Redesigning a helical minibinder against SKIP34

The starting design is a 93-residue minibinder whose two long helices lie along a helical stretch of protein SKIP34, from Pentapetalae. All structures and binding effects here are model predictions, and experiments might show otherwise.

Target sequence: MCNGHHRPLFRGSLPPYQTSVPENGAVSVVDNLRGRLEETELRLAQVRAREAELSRLLEEMKRLVSVMEILENYLKRQYSDRQEYVVRLLSPVSRK

Starting design: DDDDDDEERIRRLLRAFGQQARQMLKGFRKDRKKFDEEMREALEHGDPDKAIEILPEMPDALDGFSDGVEFLRDMVDIVEREVREEMRRRRRR

This is the structural model for those sequences.
Amino acid sequence: MCNGHHRPLFRGSLPPYQTSVPENGAVSVVDNLRGRLEETELRLAQVRAREAELSRLLEEMKRLVSVMEILENYLKRQYSDRQEYVVRLLSPVSRK
Amino acid sequence: DDDDDDEERIRRLLRAFGQQARQMLKGFRKDRKKFDEEMREALEHGDPDKAIEILPEMPDALDGFSDGVEFLRDMVDIVEREVREEMRRRRRR
């Protein structure tokens, strides 16, 4: 049961002009695929730029909160000390 | 596209966070300067009734500032979770 028979090497039933047409069709397919690849690469670059932007903004938010927490603690200590000083200065005993 | 909608929501949250943080800092700096100037003047002019009147203004301002910091910290946690989820989804694709 041997199905290894030889196929004709001709380019089917069409004239020699078909050689040019398949070549033109193959170039068109390559150009189309190349265009799709370039568009995909641009989309990927845009996605990566967006992710980098989001990561930078998140780190800025974290840094800002950390600075505000440090400031909060500093201010609490400063005004607690000054409030105690002002209260002593204005005590009714000392104002007699 | 759901991915683009999620990213847009994250960007809106980041912009709102930045605006809120800037307004908090600007408002508190203004209140602090006002309090410090009024207290300095009251003490220099020997006006103890005035000093007593303005004394509670700074603890109240600090409580408001602390509430704002807590709110911003909560926003950071939310945004960080959403950004990590968005990056995890993109890496799986």

The binder's first helix sets Leu14, Phe17 and Leu25 against a nonpolar stripe that includes the target's Leu57, Met61 and Met68. Its second helix runs back alongside, from target Leu90 to Val47. Salt bridges link the binder to target Arg50, Lys62 and Glu69. Each mutant is built on the best design so far and compared with it. Replacements are always in the binder.

Mutant 1 changes glycine 18 to isoleucine in the first helix and leucine 72 to glutamine in the second. Gly18 has no steady target contact, while Leu72 rests on target Met68. Carrying both, the binder is predicted to improve in binding. Ile18 packs against target Leu57, Glu60, Met61 and Leu64, and Gln72 stays on Met68. Filling the space above glycine with a nonpolar side chain is the likely benefit, though neither replacement is tested alone. Both are kept.

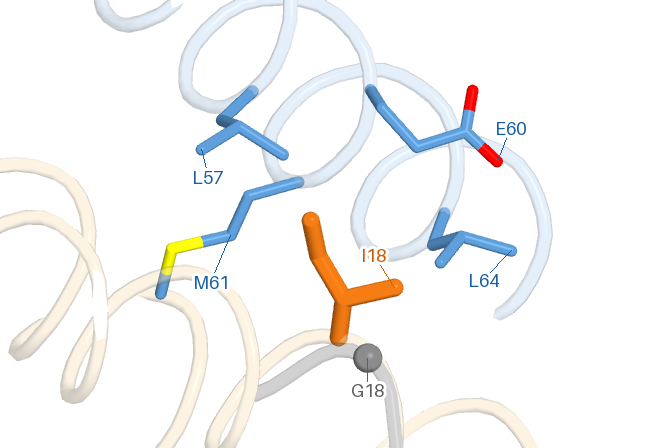
Glycine 18 to isoleucine beside target Leu57, Glu60, Met61 and Leu64, with the old side chain gray, the new one orange and target residues blue. Here and below, any dashes link polar atoms that lie close in one sampled model; some don't hold up in repeat predictions, and the text doesn't count them.

Mutant 2 changes arginine 32 to tyrosine and arginine 73 to isoleucine. Arg32 lies on target Leu75, and Arg73 forms a salt bridge with target Glu69. With these replacements, affinity will probably decrease sharply, so both are dropped. Tyr32 still meets Leu75, but Ile73 touches Glu69 without balancing its charge, which may account for part of the loss.

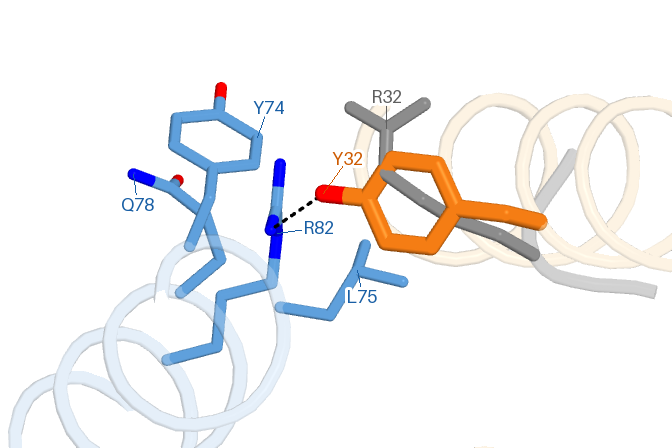
Arginine 32 to tyrosine, with target Tyr74, Leu75, Gln78 and Arg82.

Mutant 3 changes leucine 25 to glutamate, phenylalanine 65 to methionine and valine 79 to arginine. Leu25 and Phe65 flank target Met68, Phe65 also meets target Glu72, and Val79 has no steady partner. Swap these in and the binder ends up weaker in the model, so none is kept. Glu25 shifts to target Val67, Met65 lies on Glu72 and Leu75, and Arg79 reaches Met61. Taking cover away from Met68 and placing charges on the nonpolar stripe are plausible costs.

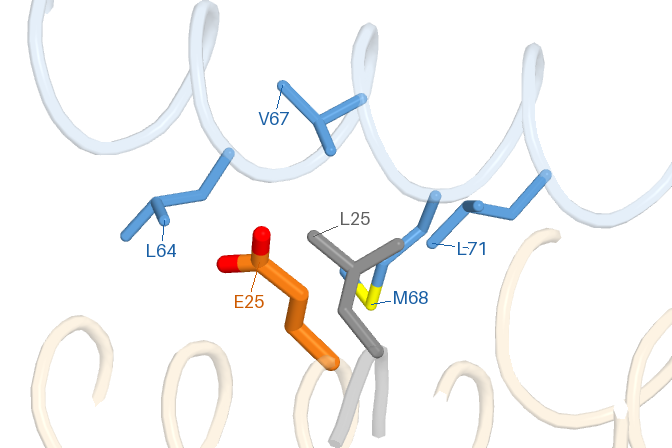
Leucine 25 to glutamate, with target Leu64, Val67, Met68 and Leu71.

Mutant 4 changes methionine 58 to phenylalanine and leucine 62 to tyrosine, both in the second helix. Met58 touches target Tyr79, and Leu62 touches target Leu75 and Lys76. For this variant, the interface is predicted to bind worse, and it is set aside. Phe58 adds target Leu75 and Tyr62 adds Glu72, but a backbone hydrogen bond between binder Leu55 and target Tyr79 disappears. Two rings a turn apart may be too bulky here.

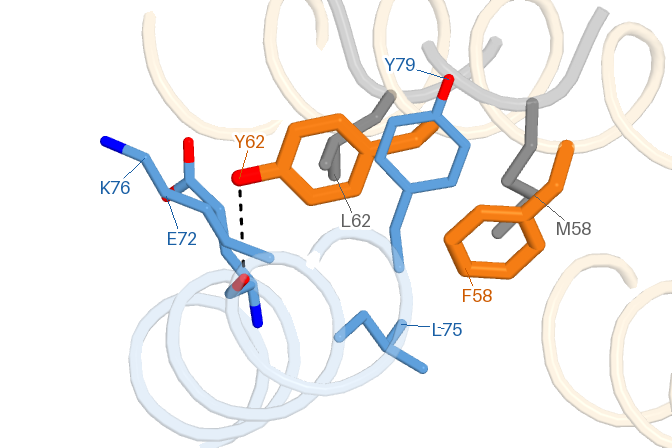
Leucine 62 to tyrosine and methionine 58 to phenylalanine, with target Glu72, Leu75, Lys76 and Tyr79.

Mutant 5 changes aspartate 4 to glutamine and aspartate 36 to tyrosine. These first-helix acids form salt bridges with target Arg50 and Arg82, respectively. The model estimates that the pair greatly diminishes binding, and it is discarded. The binder cannot be placed reliably, so there are no new contacts to read. Losing both charges or adding a ring at position 36 could be responsible.

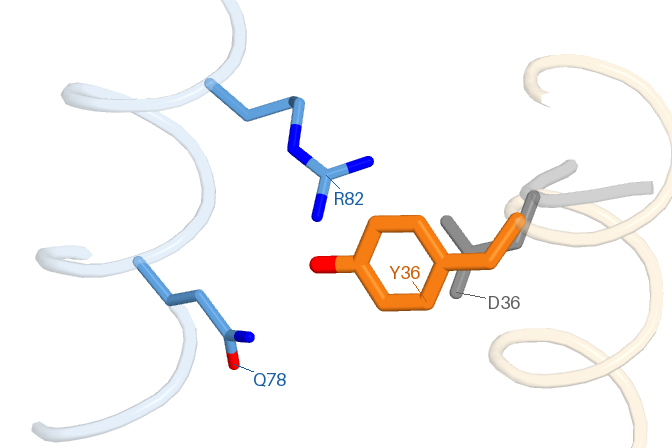
Aspartate 36 to tyrosine, with target Gln78 and Arg82.

Mutant 6 changes phenylalanine 17 to isoleucine, isoleucine 18 to valine and glutamate 80 to arginine. Phe17 and Ile18 share target Met61, while Glu80 touches target Leu58 and pairs with Lys62. The combined change is predicted to hurt binding badly and is not kept. The model finds no dependable arrangement for the complex. Smaller side chains may leave Met61 poorly covered, and Arg80 could repel Lys62.

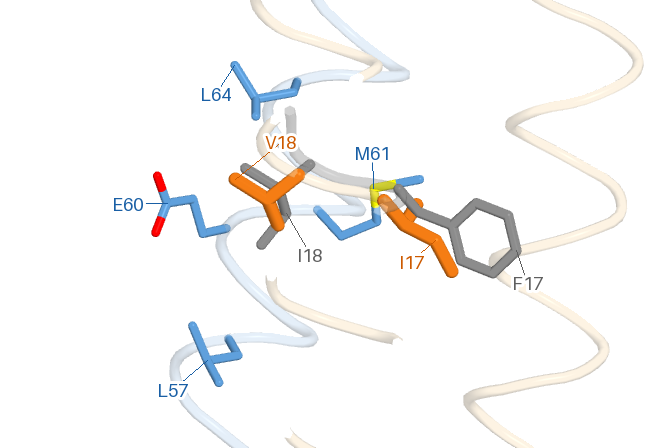
Isoleucine 18 to valine and phenylalanine 17 to isoleucine, with target Leu57, Glu60, Met61 and Leu64.

Mutant 7 changes proline 59 to lysine and arginine 90 to leucine in the second helix. Pro59 rests on target Tyr79, and Arg90 sits near the like charge of target Arg50. With both, the binder shows improved predicted binding. Lys59 stays on Tyr79, and Leu90 packs against Arg50. Relieving the repulsion may help, as may removing a proline from a helix. Both are carried forward.

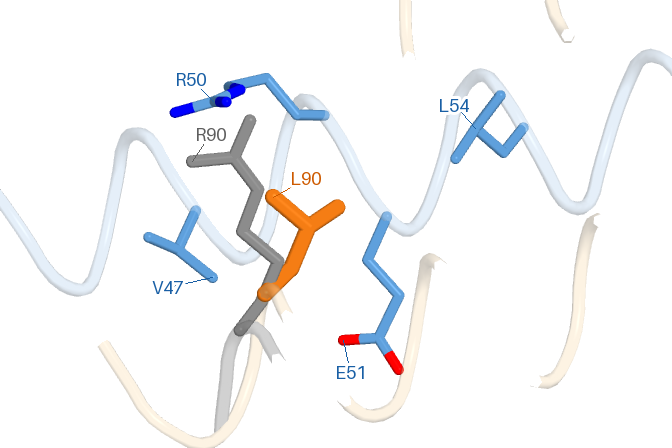
Arginine 90 to leucine, with target Val47, Arg50, Glu51 and Leu54.

Mutant 8 changes aspartate 36 to asparagine and aspartate 49 to alanine. Asp36 hydrogen-bonds to target Gln78 and pairs with Arg82, while Asp49 has no lasting target contact. In this case, affinity will probably stay put, and neither is adopted. Asn36 only grazes Gln78 and Arg82, and Ala49 finds no partner. The salt bridge at position 36 therefore seems dispensable.

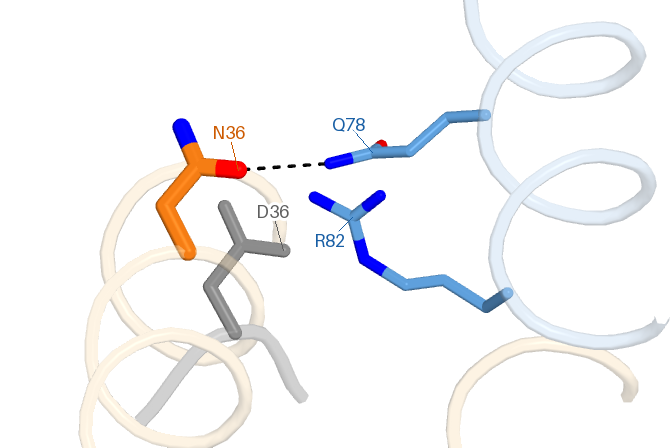
Aspartate 36 to asparagine, with target Gln78 and Arg82.

Mutant 9 again changes aspartate 36 to asparagine, beside target Gln78 and Arg82, now with valine 76 to alanine. Val76 touches target Met61, Lys62 and Val65. Make these swaps and the binder is expected to bind much like the best design so far, which stays in place. This time Asn36 hydrogen-bonds to both partners. Ala76 keeps only Met61, but binder Phe17 reaches target Val65, perhaps compensating.

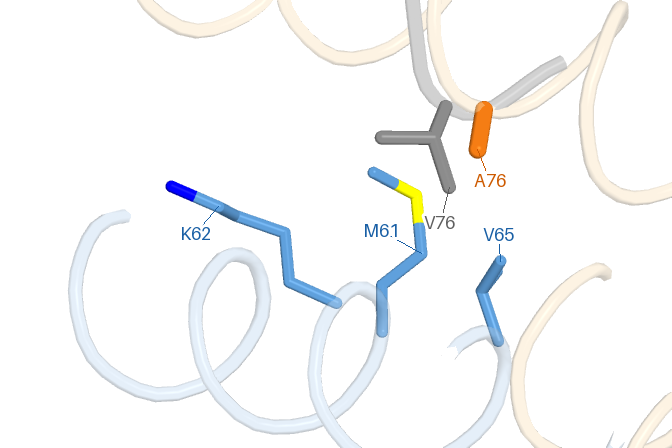
Valine 76 to alanine, with target Met61, Lys62 and Val65.

Mutant 10 changes arginine 11 to methionine, aspartate 36 to threonine and proline 48 to serine. Arg11 brushes target Glu53, Leu54 and Leu57, Asp36 holds target Gln78 and Arg82, and Pro48 rests on target Leu90. The modelled interface binds far worse, so all are dropped. Met11 settles on Glu53 and Leu54, Thr36 loses its partners, and Ser48 hardly reaches Leu90. Since asparagine is tolerated at 36 even with faint contacts, these shifts do not clearly explain the loss.

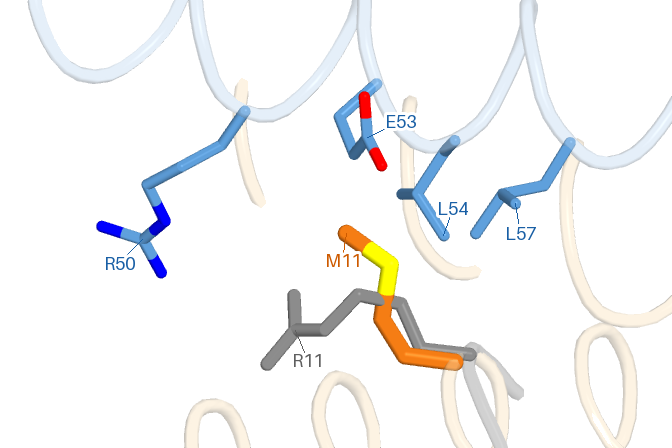
Arginine 11 to methionine, with target Arg50, Glu53, Leu54 and Leu57.

Mutant 11 changes leucine 13 to glutamate, valine 83 to isoleucine and glutamate 86 to phenylalanine. Leu13 has no steady partner, Val83 touches target Leu58, and Glu86 skims target Leu54. The model estimates essentially no change in binding, and none is retained. Glu13 stays clear of the target, while Ile83 and Phe86 both pack on Leu54. Extra cover there apparently brings little.

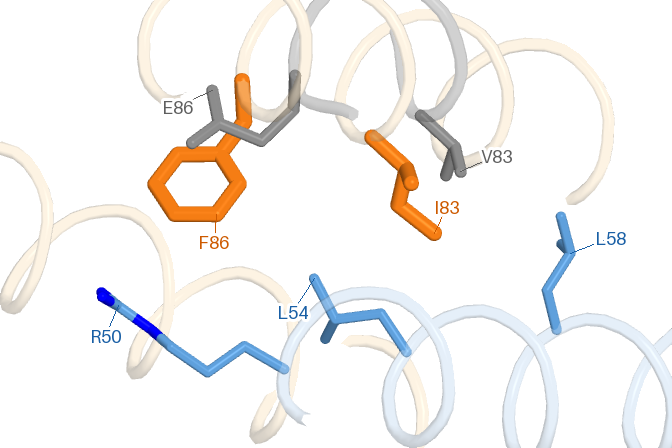
Valine 83 to isoleucine and glutamate 86 to phenylalanine, with target Arg50, Leu54 and Leu58.

Mutant 12 changes leucine 14 to valine and glutamine 72 to valine. Leu14 sits on target Leu57 and Leu58, and Gln72 on target Met68. The double change hurts predicted binding and is left behind. Val14 trades Leu58 for Met61, Val72 adds target Val65, and binder Ile18 slips off Leu57. Valine is short and less suited to helices than either original residue, so it may unsettle the packing.

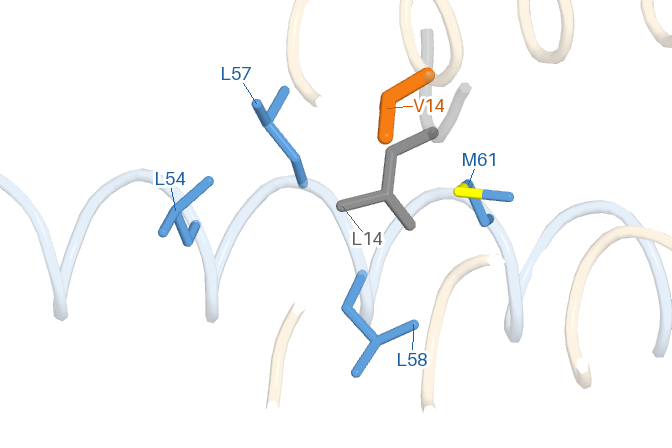
Leucine 14 to valine, with target Leu54, Leu57, Leu58 and Met61.

Mutant 13 changes arginine 15 to lysine, isoleucine 18 to phenylalanine and leucine 90 to tryptophan. Arg15 pairs with target Glu53 and lies on Leu57, Ile18 spans target Leu57 to Leu64, and Leu90 touches target Arg50. So altered, the binder is unchanged in predicted binding, and none is kept. Lys15 loses steady contact, Phe18 holds target Met61 and Leu64, and Trp90 moves to Val47. Positions 18 and 90 seem to accept larger nonpolar groups.

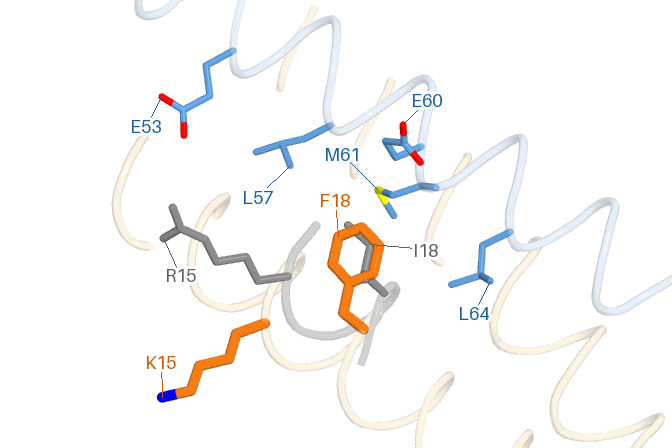
Isoleucine 18 to phenylalanine and arginine 15 to lysine, with target Glu53, Leu57, Glu60, Met61 and Leu64.

Mutant 14 changes leucine 25 to tyrosine, serine 66 to asparagine and valine 83 to tryptophan. Leu25 covers target Val67 and Met68, Ser66 hydrogen-bonds to target Glu72, and Val83 meets target Leu58. Given these replacements, affinity will probably fall steeply, so they are discarded. Tyr25 leaves its partners for target Leu71, Asn66 loses the hydrogen bond, and Trp83 extends to Leu54. As with glutamate at 25, leaving Met68 may be costly, though the other replacements could contribute.

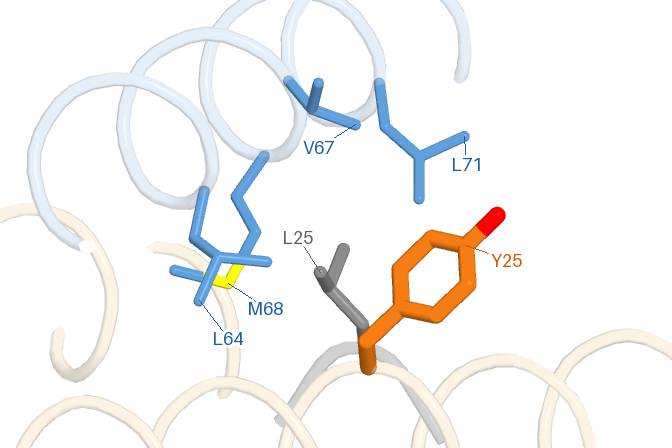
Leucine 25 to tyrosine, with target Leu64, Val67, Met68 and Leu71.

Mutant 15 changes arginine 15 to lysine, phenylalanine 28 to asparagine and methionine 87 to valine. Arg15 engages target Glu53 and Leu57, Phe28 covers target Leu71 and Leu75, and Met87 touches target Glu51. Swap these in and the model yields a stronger binder, so all are kept. Lys15 retains only Leu57, Asn28 only Leu71, and Val87 stays on Glu51. Binder Arg32 now reaches Leu71, perhaps using space the ring vacates, but the contacts offer no clear explanation.

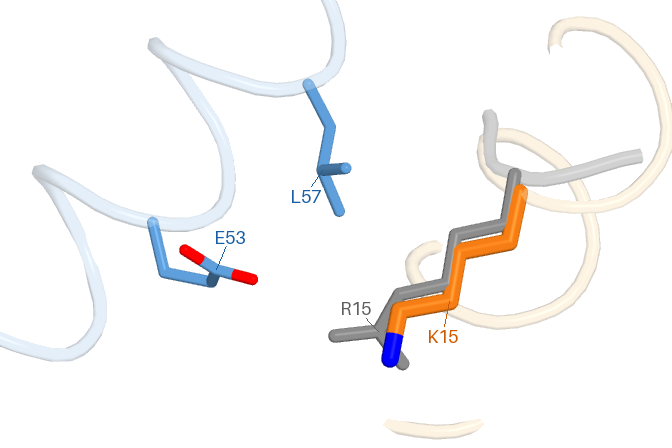
Arginine 15 to lysine, with target Glu53 and Leu57.

Mutant 16 changes phenylalanine 35 to tryptophan and proline 48 to serine. Phe35 grazes target Arg82, and Pro48 lies against target Leu90. This interface is predicted to bind no differently, and neither is adopted. Trp35 remains at the fringe, and Ser48 lets go of Leu90. That contact seems optional, which points toward Met11 or Thr36 as the trouble in mutant 10.

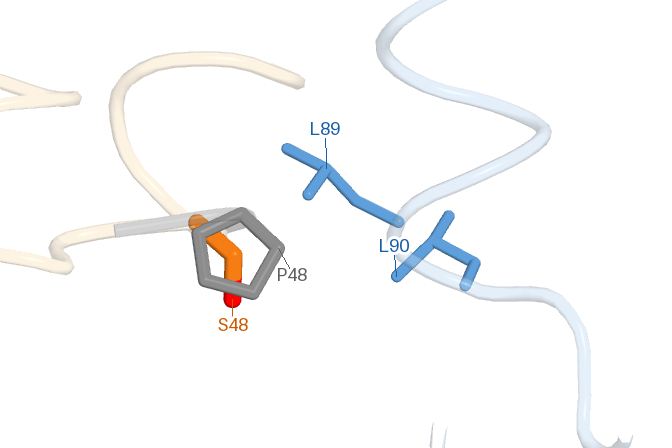
Proline 48 to serine, with target Leu89 and Leu90.

Mutant 17 changes leucine 14 to asparagine and phenylalanine 65 to leucine. Leu14 touches target Leu57 and Leu58, while Phe65 spans target Met68, Leu71, Glu72 and Leu75. By the model's estimate, the pair severely diminishes binding, and it is dropped. Asn14 hydrogen-bonds to the backbone of Leu57 and meets Met61, while Leu65 keeps only Glu72 and Leu75. Both probably give up useful nonpolar packing, echoing valine at 14 and methionine at 65.

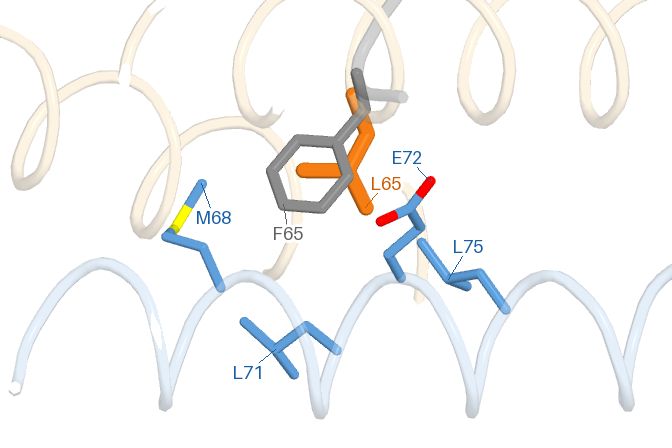
Phenylalanine 65 to leucine, with target Met68, Leu71, Glu72 and Leu75.

Mutant 18 changes leucine 55 to phenylalanine and arginine 73 to lysine. Leu55 nestles among target Tyr79, Arg82, Gln83 and Val86, and Arg73 pairs with target Glu69. The change is neutral for predicted binding and is not retained. Both new residues keep the same partners, suggesting that position 55 has room for a ring and that either positive side chain serves at 73.

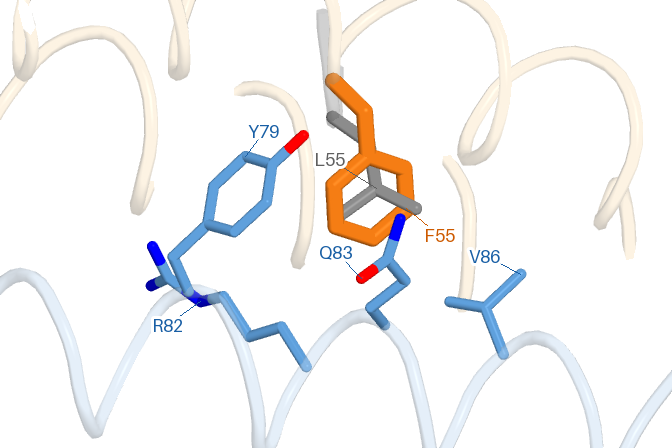
Leucine 55 to phenylalanine, with target Tyr79, Arg82, Gln83 and Val86.

The best design overall is mutant 15, which also carries the replacements from mutants 1 and 7. Its interface is modelled with confidence, and it is predicted to bind far better than the starting design.

Final design: DDDDDDEERIRRLLKAFIQQARQMLKGNRKDRKKFDEEMREALEHGDPDKAIEILPEMKDALDGFSDGVEFQRDMVDIVEREVREEVRRLRRR

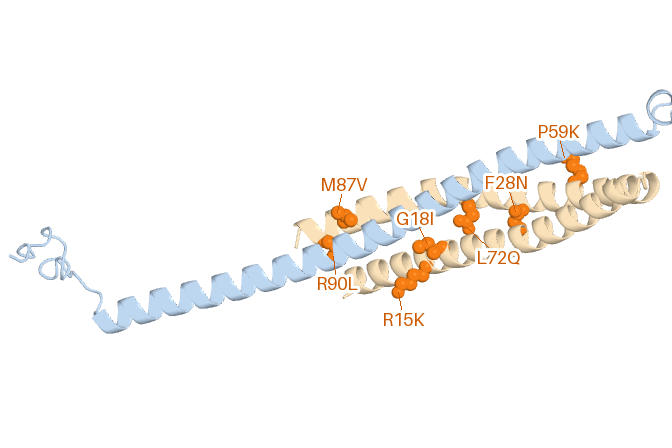
The final complex, with the target pale blue, the binder pale orange and side chains that differ from the start as orange spheres.

What does SKIP34 want from a binder? Because replacements come in groups, advice on single positions is an inference. The predictions favor nonpolar cover along the target's stripe from Leu57 to Leu75. On the binder, that means leucine at 14 and 25, isoleucine or phenylalanine at 18, and phenylalanine at 65, with positions 25 and 65 flanking target Met68.

Around that stripe, they favor a positive binder residue at 73 facing target Glu69, glutamate at 80 facing target Lys62, and an uncharged residue at 90 beside target Arg50. Binder position 36 accepts aspartate or asparagine, and lysine at 59 accompanies a predicted gain.

The predictions argue against shrinking binder positions 14 and 65, placing glutamate or tyrosine at 25, putting rings at both 58 and 62, and bringing like charges together. Added bulk at binder positions 35, 55 and 86 appears tolerated but brings no predicted benefit.